The nanobody covered a surface of the mRNA interferase YafQ made up of the N-terminal loop, the strand that follows it, a partly hydrophobic helical face and the edge of the neighbouring strands.

Target sequence: MPEREIAYRPAFLRDVKRLKRKHYDMEALKTAIQAVADRRADWLRQHRDHQLTGNLSAYRELHIAADWLLLYTIESDGTLVLARTGSHDQLL

Starting nanobody: QLQLVESGGGLVQAGGSLRLSCTASGSVDYMGWFRQGPGKEREFVAYIFIILGIMYYADSVKGRFTISRDNAKNTLYLQMNSLKSEDTAVYYCAASTGHSTSNLVWGKGTRVTVSS

Backbone model:
């Protein structure tokens, strides 16, 4: 198996399509996803990867860039589930 | 419904190369290769998330196997180089139109035999 198998929620696909239409840098998103999947600890620390609190405590978030978040979960079998991506106001 | 057609398997000497192909009959979000060797469980080889072009490889094949995709032909390739006897397996193409691998459609498989 890869370090992490990757899956995504339907909302993530919709978010990606929206961001592509707005000409966001999809290579930056790809890099962030690969960093999580590969467990690149230094990259994740630099991008403020952390567990969310409150009603979103099931999720982790990291910062791809200014006001650009990636929300995800890691399942018990190690699967990376991509949940949402976008601005703080859109996701939170 | 979604169908996958694989080709390219065969007999090859250790150190040799083969290229496998898998063509999907419809739109897919996720494509990959799995394999099952003699007396072993089916294992992941490589996959691609098509929307982002993110590619992943099993550690056992990194540096030797490469996936690539022809979007116009809806075809995924597996280039296998520096083949070893432990690569002997039936290779399965898998694909999904959904958000995860939980509902994969499988091809019939193509046999790769690596002899010394």
């Amino acid at each position: 198996m890869p370090e992490r198998e990757i899956a995504y929620r339907p909302a993530f696909l919709r978010d990606v399509k929206r961001l592509k239409r707005k000409h966001y840098d999809m290579e930056a998103l790809k890099t962030a996803i690969q960093a999580v999947a590969d467990r690149r600890a230094d990259w994740l620390r630099q991008h403020r990867d952390h567990q969310l609190t409150g009603n979103l405590s099931a999720y982790r978030e990291l910062h791809i860039a200014a006001d650009w978040l990636l929300l995800y979960t890691i399942e018990s079998d190690g699967t990376l589930v991509l949940a949402r991506t976008g601005s703080h106001d859109q996701l939170l | 419904q979604l169908q996958l057609v694989e080709s390219g398997g065969g007999l090859v000497q250790a150190g040799g190369s083969l290229r496998l192909s898998c063509t999907a009959s419809g739109s897919v979000d996720y494509m990959g290769w799995f394999r099952q060797g003699p007396g072993k469980e089916r294992e992941f080889v490589a996959y691609i998330f098509i929307i982002l072009g993110i590619m992943y490889y099993a550690d056992s094949v990194k540096g030797r196997f490469t996936i690539s995709r022809d979007n116009a032909k809806n075809t995924l390739y597996l280039q296998m180089n520096s083949l070893k006897s432990e690569d002997t397996a039936v290779y399965y193409c898998a694909a999904s139109t959904g958000h995860s691998t939980s509902n994969l459609v499988w091809g019939k498989g193509t046999r790769v035999t690596v002899s010394s």

Every structure and outcome here was computed, with designs judged by their predicted interfaces and never by experiment. Numbering is sequential along each chain and follows no antibody scheme.

In the starting model, binder residues 98 to 101 ran alongside the target strand bearing Tyr8. Binder Ile51, Leu52 and Ile54 lay against the helices, while binder Phe44, Tyr47 and Tyr56 covered the target's N-terminus.

## Trial 1: F49M and G53S

With F49M and G53S, predicted affinity rose over the start. Binder Met49 lay against target Tyr8 as phenylalanine had, and binder Ser53 kept the backbone hydrogen bond to target Lys30. The new contacts lay elsewhere: binder Ile51 reached target Tyr8, and binder Phe34 met target Met1. Flexible methionine may have let its neighbours settle closer, but neither swap was tested alone. This design became the current lead.

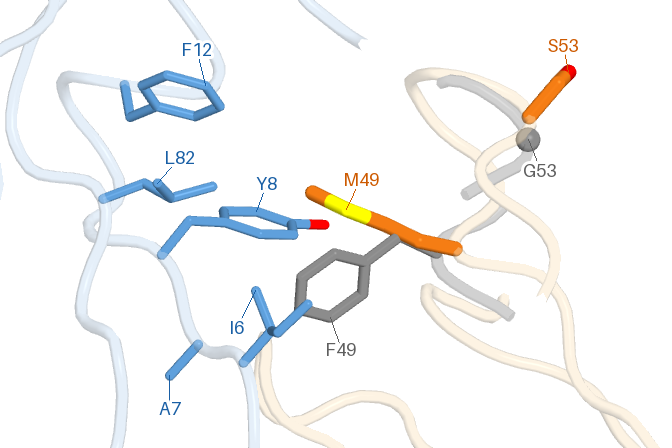
F49M and G53S near target Ile6, Tyr8 and Phe12, with old side chains in gray, new ones in orange and target residues in blue. These views use one predicted model apiece and draw its polar contacts as dashes; a bond that most other predictions lack is treated as absent in the text.

## Trial 2: H99L and T101Y

The pair H99L and T101Y was predicted to diminish binding. Binder Leu99 preserved the main-chain hydrogen bond with target Tyr8 and added contact with target Arg9 and Pro10. Binder Tyr101 rested against target Glu5, which threonine had only grazed. These added contacts did not explain the decline, and both swaps were dropped.

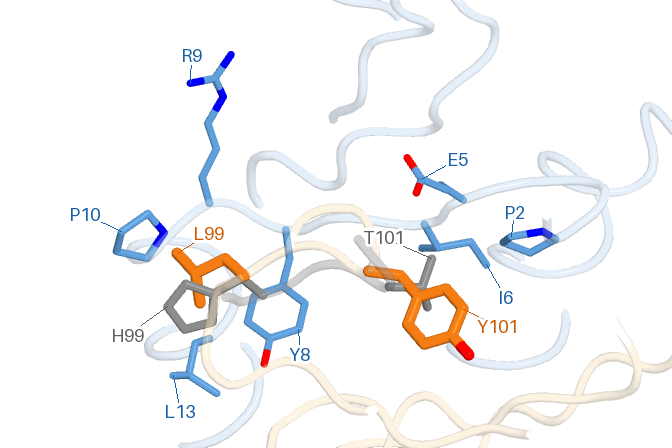
H99L and T101Y beside target Glu5, Tyr8, Arg9 and Pro10.

## Trial 3: D29L

The modelled interface deteriorated with D29L. Binder Asp29 had both touched target Tyr8 and hydrogen-bonded to it. Leucine kept the touch, but its side chain cannot accept a hydrogen bond, which may account for the cost. Binder Phe34 also left target Met1, while binder His99 gained target Pro10. The current lead kept its aspartate.

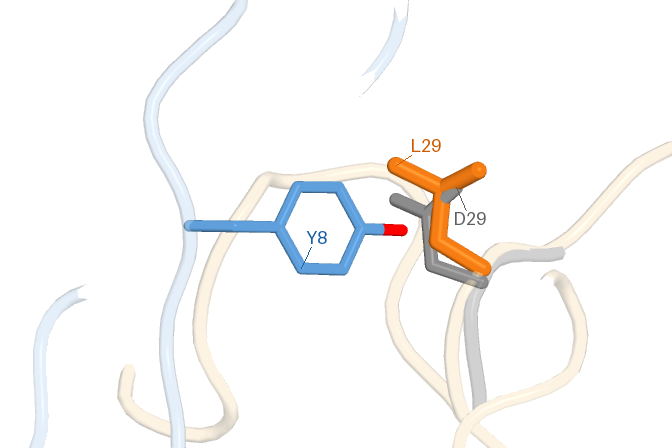
D29L next to target Tyr8.

## Trial 4: Y56L and H99A

A variant carrying Y56L and H99A was predicted to bind worse. Binder Leu56 held target Ile6 but no longer reached target Pro2, and binder Ala99 lacked the main-chain hydrogen bond with target Tyr8. Binder Asp29 also left that tyrosine, while binder Tyr47 shifted from target Pro2 to Glu5 and Ile6. Alanine has the same backbone groups as histidine, so the missing bond suggested a shift in the loop. Neither swap was kept.

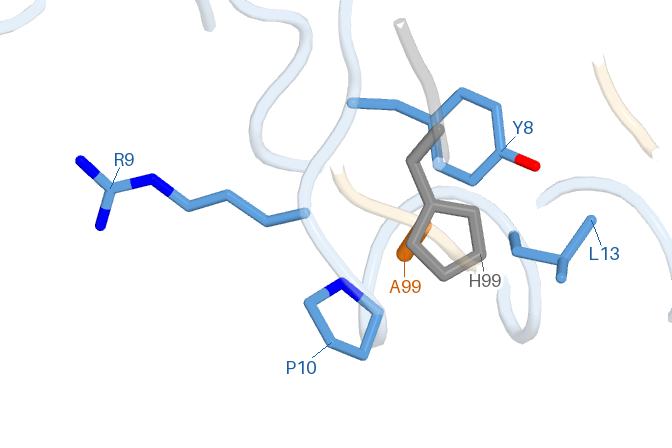
H99A with target Tyr8, Arg9, Pro10 and Leu13.

## Trial 5: I51L

I51L was predicted to boost binding. Like isoleucine, binder Leu51 contacted target Tyr8, Leu13 and Val16 and made a backbone hydrogen bond to target Lys20, but it also reached target Phe12. Leucine branches one carbon farther from the backbone, a shape that probably suited this hydrophobic patch better. Among other shifts, binder Tyr56 left target Ile6 and formed a hydrogen bond to target Asp38. The swap joined the current lead.

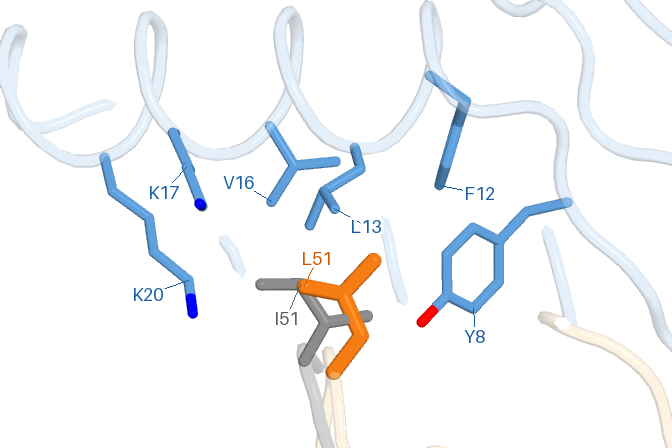
I51L among target Tyr8, Phe12, Leu13, Val16 and Lys20.

## Trial 6: L52M and T101Y

Together, L52M and T101Y were predicted to be tolerated, leaving affinity about level. Binder Leu52 had touched target Phe12 and Leu29; methionine gave up the former and added target Val16, Lys30 and Ile33. Binder Tyr101 lost threonine's hydrogen bond to target Glu5, and binder Leu51 lost its bond to target Lys20. Wider packing may have offset the polar losses. The current lead stayed as it was.

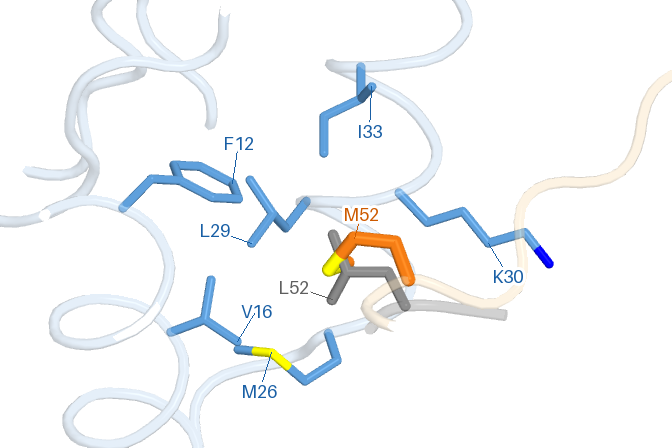
L52M among target Phe12, Val16, Leu29, Lys30 and Ile33.

## Trial 7: Y47F and L51K

Predicted affinity fell sharply with Y47F and L51K. Of leucine's partners, binder Lys51 retained only target Leu13. Binder Phe47 stayed on target Pro2 and exchanged target Met1 for Ile6. Placing a charge in a hydrophobic patch is costly, so lysine seemed the likelier cause, although it was not tested separately. Both swaps were discarded.

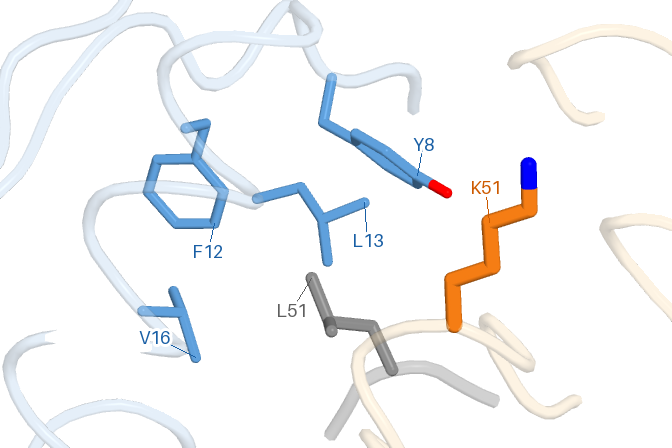
L51K facing target Tyr8, Phe12, Leu13 and Val16.

## Trial 8: Y30M and L51I

Combining Y30M with L51I was predicted to be highly damaging. Binder Tyr30 had leaned on target Tyr8 while hydrogen-bonding to the backbone of target Ile6, and methionine preserved only the packing. Binder Ile51 lost target Phe12 and picked up target Lys17, and the bond from binder Tyr56 to target Asp38 disappeared. Reversing trial 5 probably explained part of the drop, with the loss of binder Tyr30 adding to it. The current lead stood.

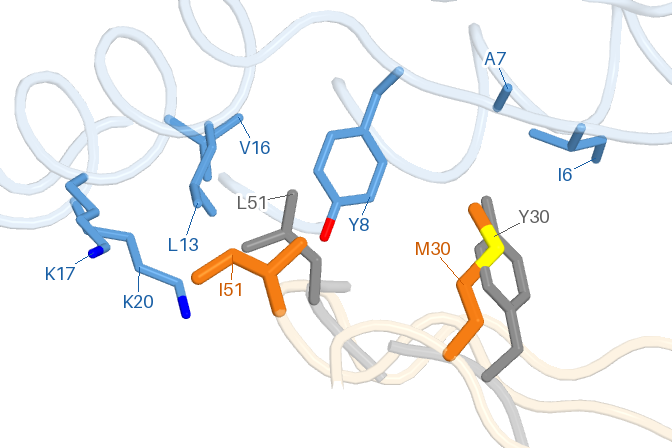
Y30M and L51I with target Ile6, Tyr8, Leu13, Val16 and Lys17.

## Trial 9: Y56D

Y56D was predicted to diminish binding. Binder Tyr56 had spanned target Pro2 and Asp38, hydrogen-bonding to the latter, whereas the short aspartate merely brushed the proline. Losing the ring and its hydroxyl was the likely cost, perhaps compounded by a negative charge near target Asp38. Tyrosine was retained.

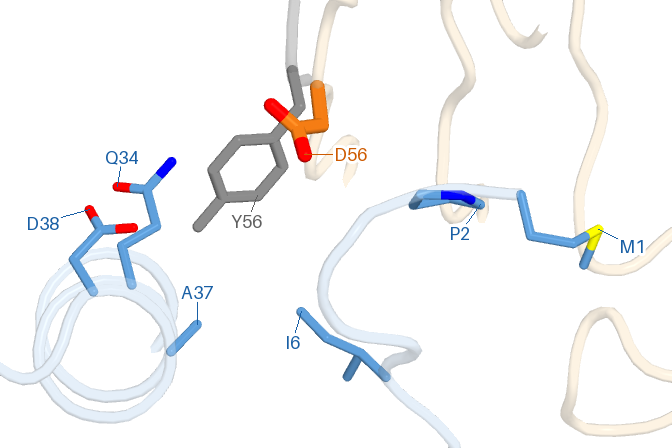
Y56D near target Pro2, Ile6, Gln34 and Asp38.

## Trial 10: Y30I

With Y30I alone, the modelled interface deteriorated severely. Binder Ile30 lost both the hydrogen bond to the target Ile6 backbone and the contact with target Tyr8. The disturbance extended to the helices, where binder Leu51 lost its bond to target Lys20 and binder Leu52 left target Phe12. This suggested that the tyrosine helped seat the wider interface, and it stayed in the current lead.

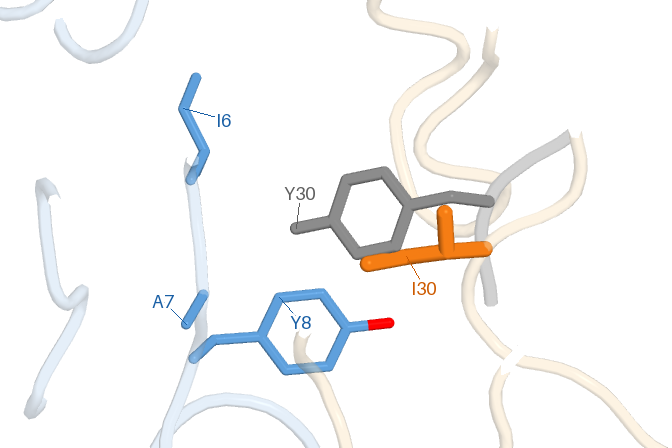
Y30I beside target Ile6, Ala7 and Tyr8.

## Trial 11: S53D and T101W

The swaps S53D and T101W were predicted to be advantageous. Binder Asp53 kept the backbone hydrogen bond to target Lys30, while binder Trp101 only skimmed the target and lost threonine's bond to target Glu5. Binder His99 gained target Pro10, and binder Asp29 lost its bond to target Tyr8. The contacts offered no clear explanation, though attraction between the new aspartate and target Lys30 was plausible. Both swaps were carried forward.

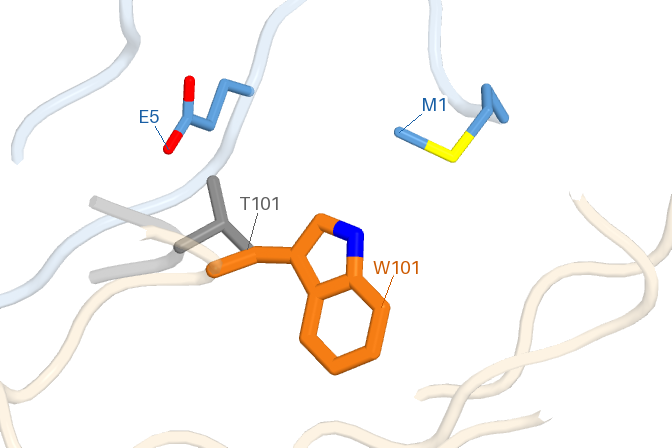
T101W near target Met1 and Glu5.

## Trial 12: Y30V and L52M

The design with Y30V and L52M was predicted to bind far worse. Binder Val30 made no stable contact, giving up tyrosine's hold on target Ile6 and Tyr8. Binder Met52 spread over the same helical residues as in trial 6. Because that trial had been neutral and Y30I alone very costly, valine was the probable cause. Neither swap was adopted.

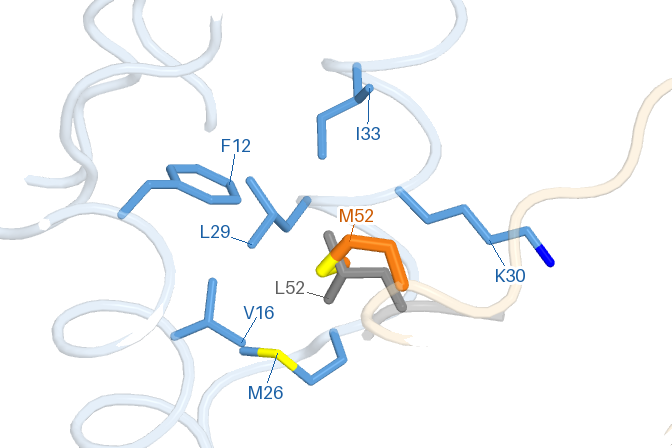
L52M with target Phe12, Val16, Met26, Leu29 and Ile33.

## Trial 13: L52I and H99W

L52I and H99W brought a steep fall in predicted affinity. Binder Ile52 touched target Ile33 in place of target Phe12 and Leu29. Binder Trp99 kept histidine's contacts and extended to target Leu13. Branching close to the backbone may have spoiled the fit at binder position 52, or the bulky indole may have strained its loop; the trial could not separate the two. The current lead was unchanged.

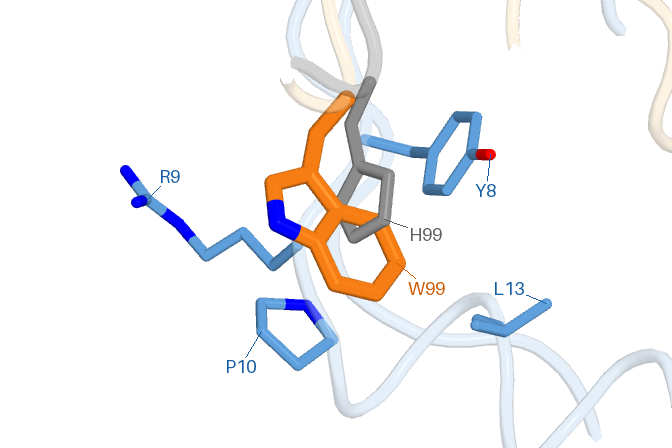
H99W alongside target Tyr8, Arg9, Pro10 and Leu13.

## Trial 14: H99M and S100R

The modelled interface improved with H99M and S100R. Binder Met99 reproduced histidine's main-chain hydrogen bond with target Tyr8 and its contacts with target Tyr8 and Pro10. Binder Arg100 stayed against target Ala7 and formed a salt bridge with target Glu75, which serine had not contacted. That charge pair was the most visible candidate for the gain, though methionine may have contributed. Both swaps entered the current lead.

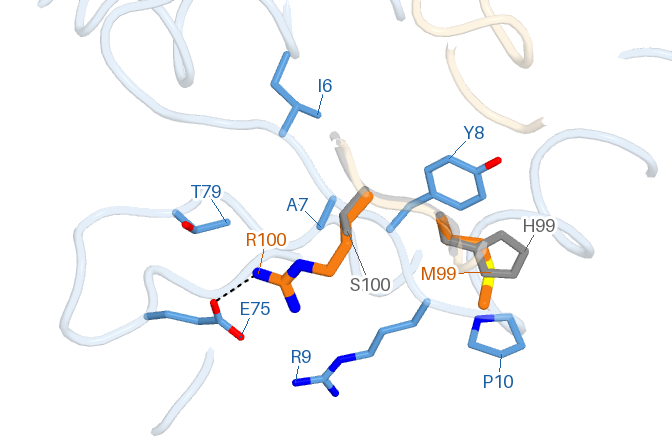
H99M and S100R with target Ala7, Tyr8, Pro10 and Glu75.

## Trial 15: G98S and M99G

G98S with M99G was predicted to be damaging. Binder position 98 had no lasting contact as either glycine or serine. Binder Gly99 kept the main-chain hydrogen bond but lost methionine's packing against target Tyr8 and Pro10, and binder Tyr56 parted from target Asp38. Removing the side chain may have loosened the loop as well as uncovering the strand. The pair was set aside.

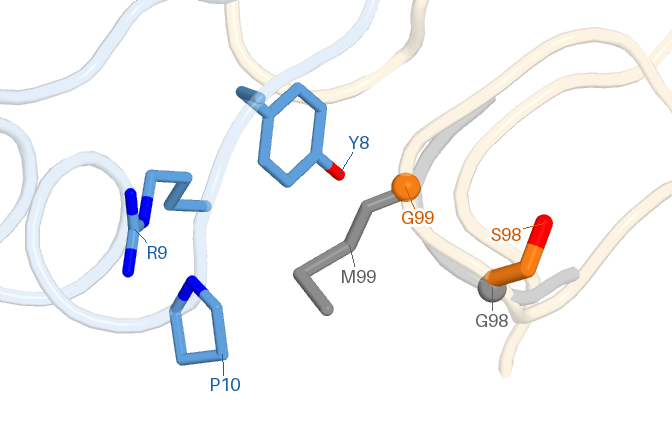
G98S and M99G beside target Tyr8, Arg9 and Pro10.

## Trial 16: M49E and M99Y

After M49E and M99Y, predicted affinity fell a long way. Binder Met49 and Met99 had both rested against target Tyr8, but the variant could not be placed reliably on the target, so its contacts could not be read. A carboxylate in nonpolar surroundings and an oversized ring were both possible causes. The methionines stayed.

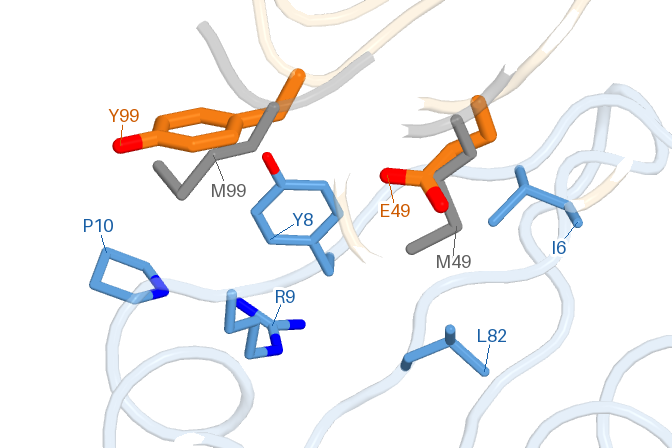
M49E and M99Y with target Ile6, Tyr8, Pro10 and Leu82.

## Trial 17: D29N and M99G

The combination of D29N and M99G was predicted to bind worse. Binder Asn29, like the aspartate it replaced, made only glancing contact with target Tyr8. Binder Gly99 again kept its backbone bond without the packing, and binder Phe44 and Tyr47 lost contact with the target's N-terminus. Glycine, common to this trial and trial 15, seemed the likelier cause in both, though it was never tested alone. Neither swap was kept.

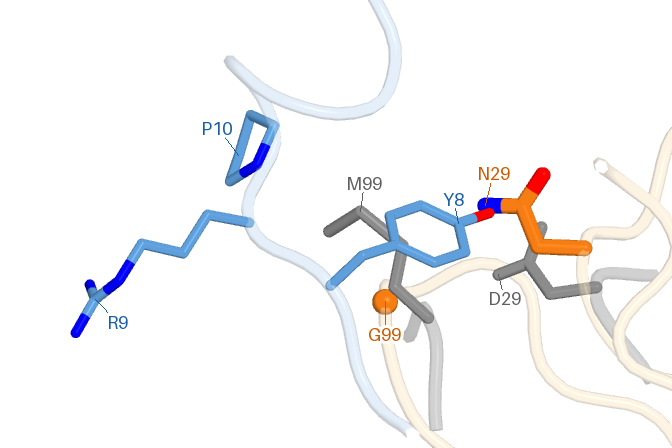
D29N and M99G with target Tyr8, Arg9 and Pro10.

## What the target favored

The best design overall came from trial 14: QLQLVESGGGLVQAGGSLRLSCTASGSVDYMGWFRQGPGKEREFVAYIMILLDIMYYADSVKGRFTISRDNAKNTLYLQMNSLKSEDTAVYYCAASTGMRWSNLVWGKGTRVTVSS

It differed from the start by F49M, I51L, G53D, H99M, S100R and T101W, and was predicted to bind far better, with a confidently modelled interface.

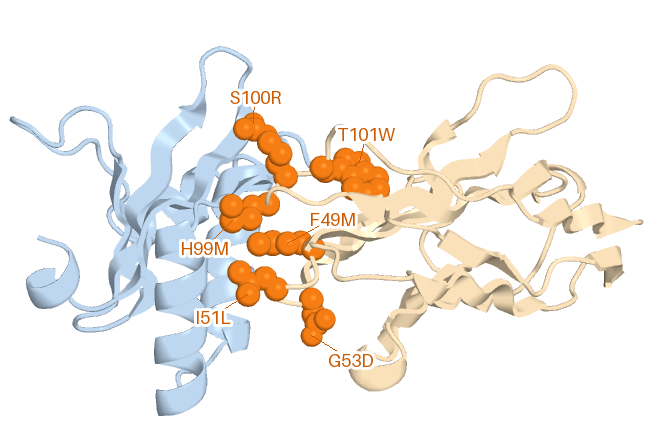
The whole final complex, with the target in pale blue, the binder in pale orange and side chains that differ from the start as orange spheres.

Along the strand, the predictions favored surrounding target Tyr8. Binder position 30 did best as tyrosine, which combined ring packing with a hydrogen bond to the target Ile6 backbone. Flexible, nonpolar methionines suited binder positions 49 and 99, and a long, positive arginine at binder position 100 reached target Glu75.

On the helices, they favored hydrophobic side chains of a particular shape: binder Leu51 and Leu52 around target Phe12, beside the unvaried binder Ile54. Binder Tyr56 linked the target's N-terminus to target Asp38. Binder position 53 bonded through the backbone and accommodated aspartate, while binder position 101 ended with little direct contact.

The predictions argued against replacing binder Tyr30 with an aliphatic residue, shortening binder Tyr56 or putting leucine at binder position 29. Less certainly, since the swaps came in pairs, they also disfavored charges at binder positions 49 and 51, isoleucine at 52, and leucine, very small residues or large aromatic side chains at 99.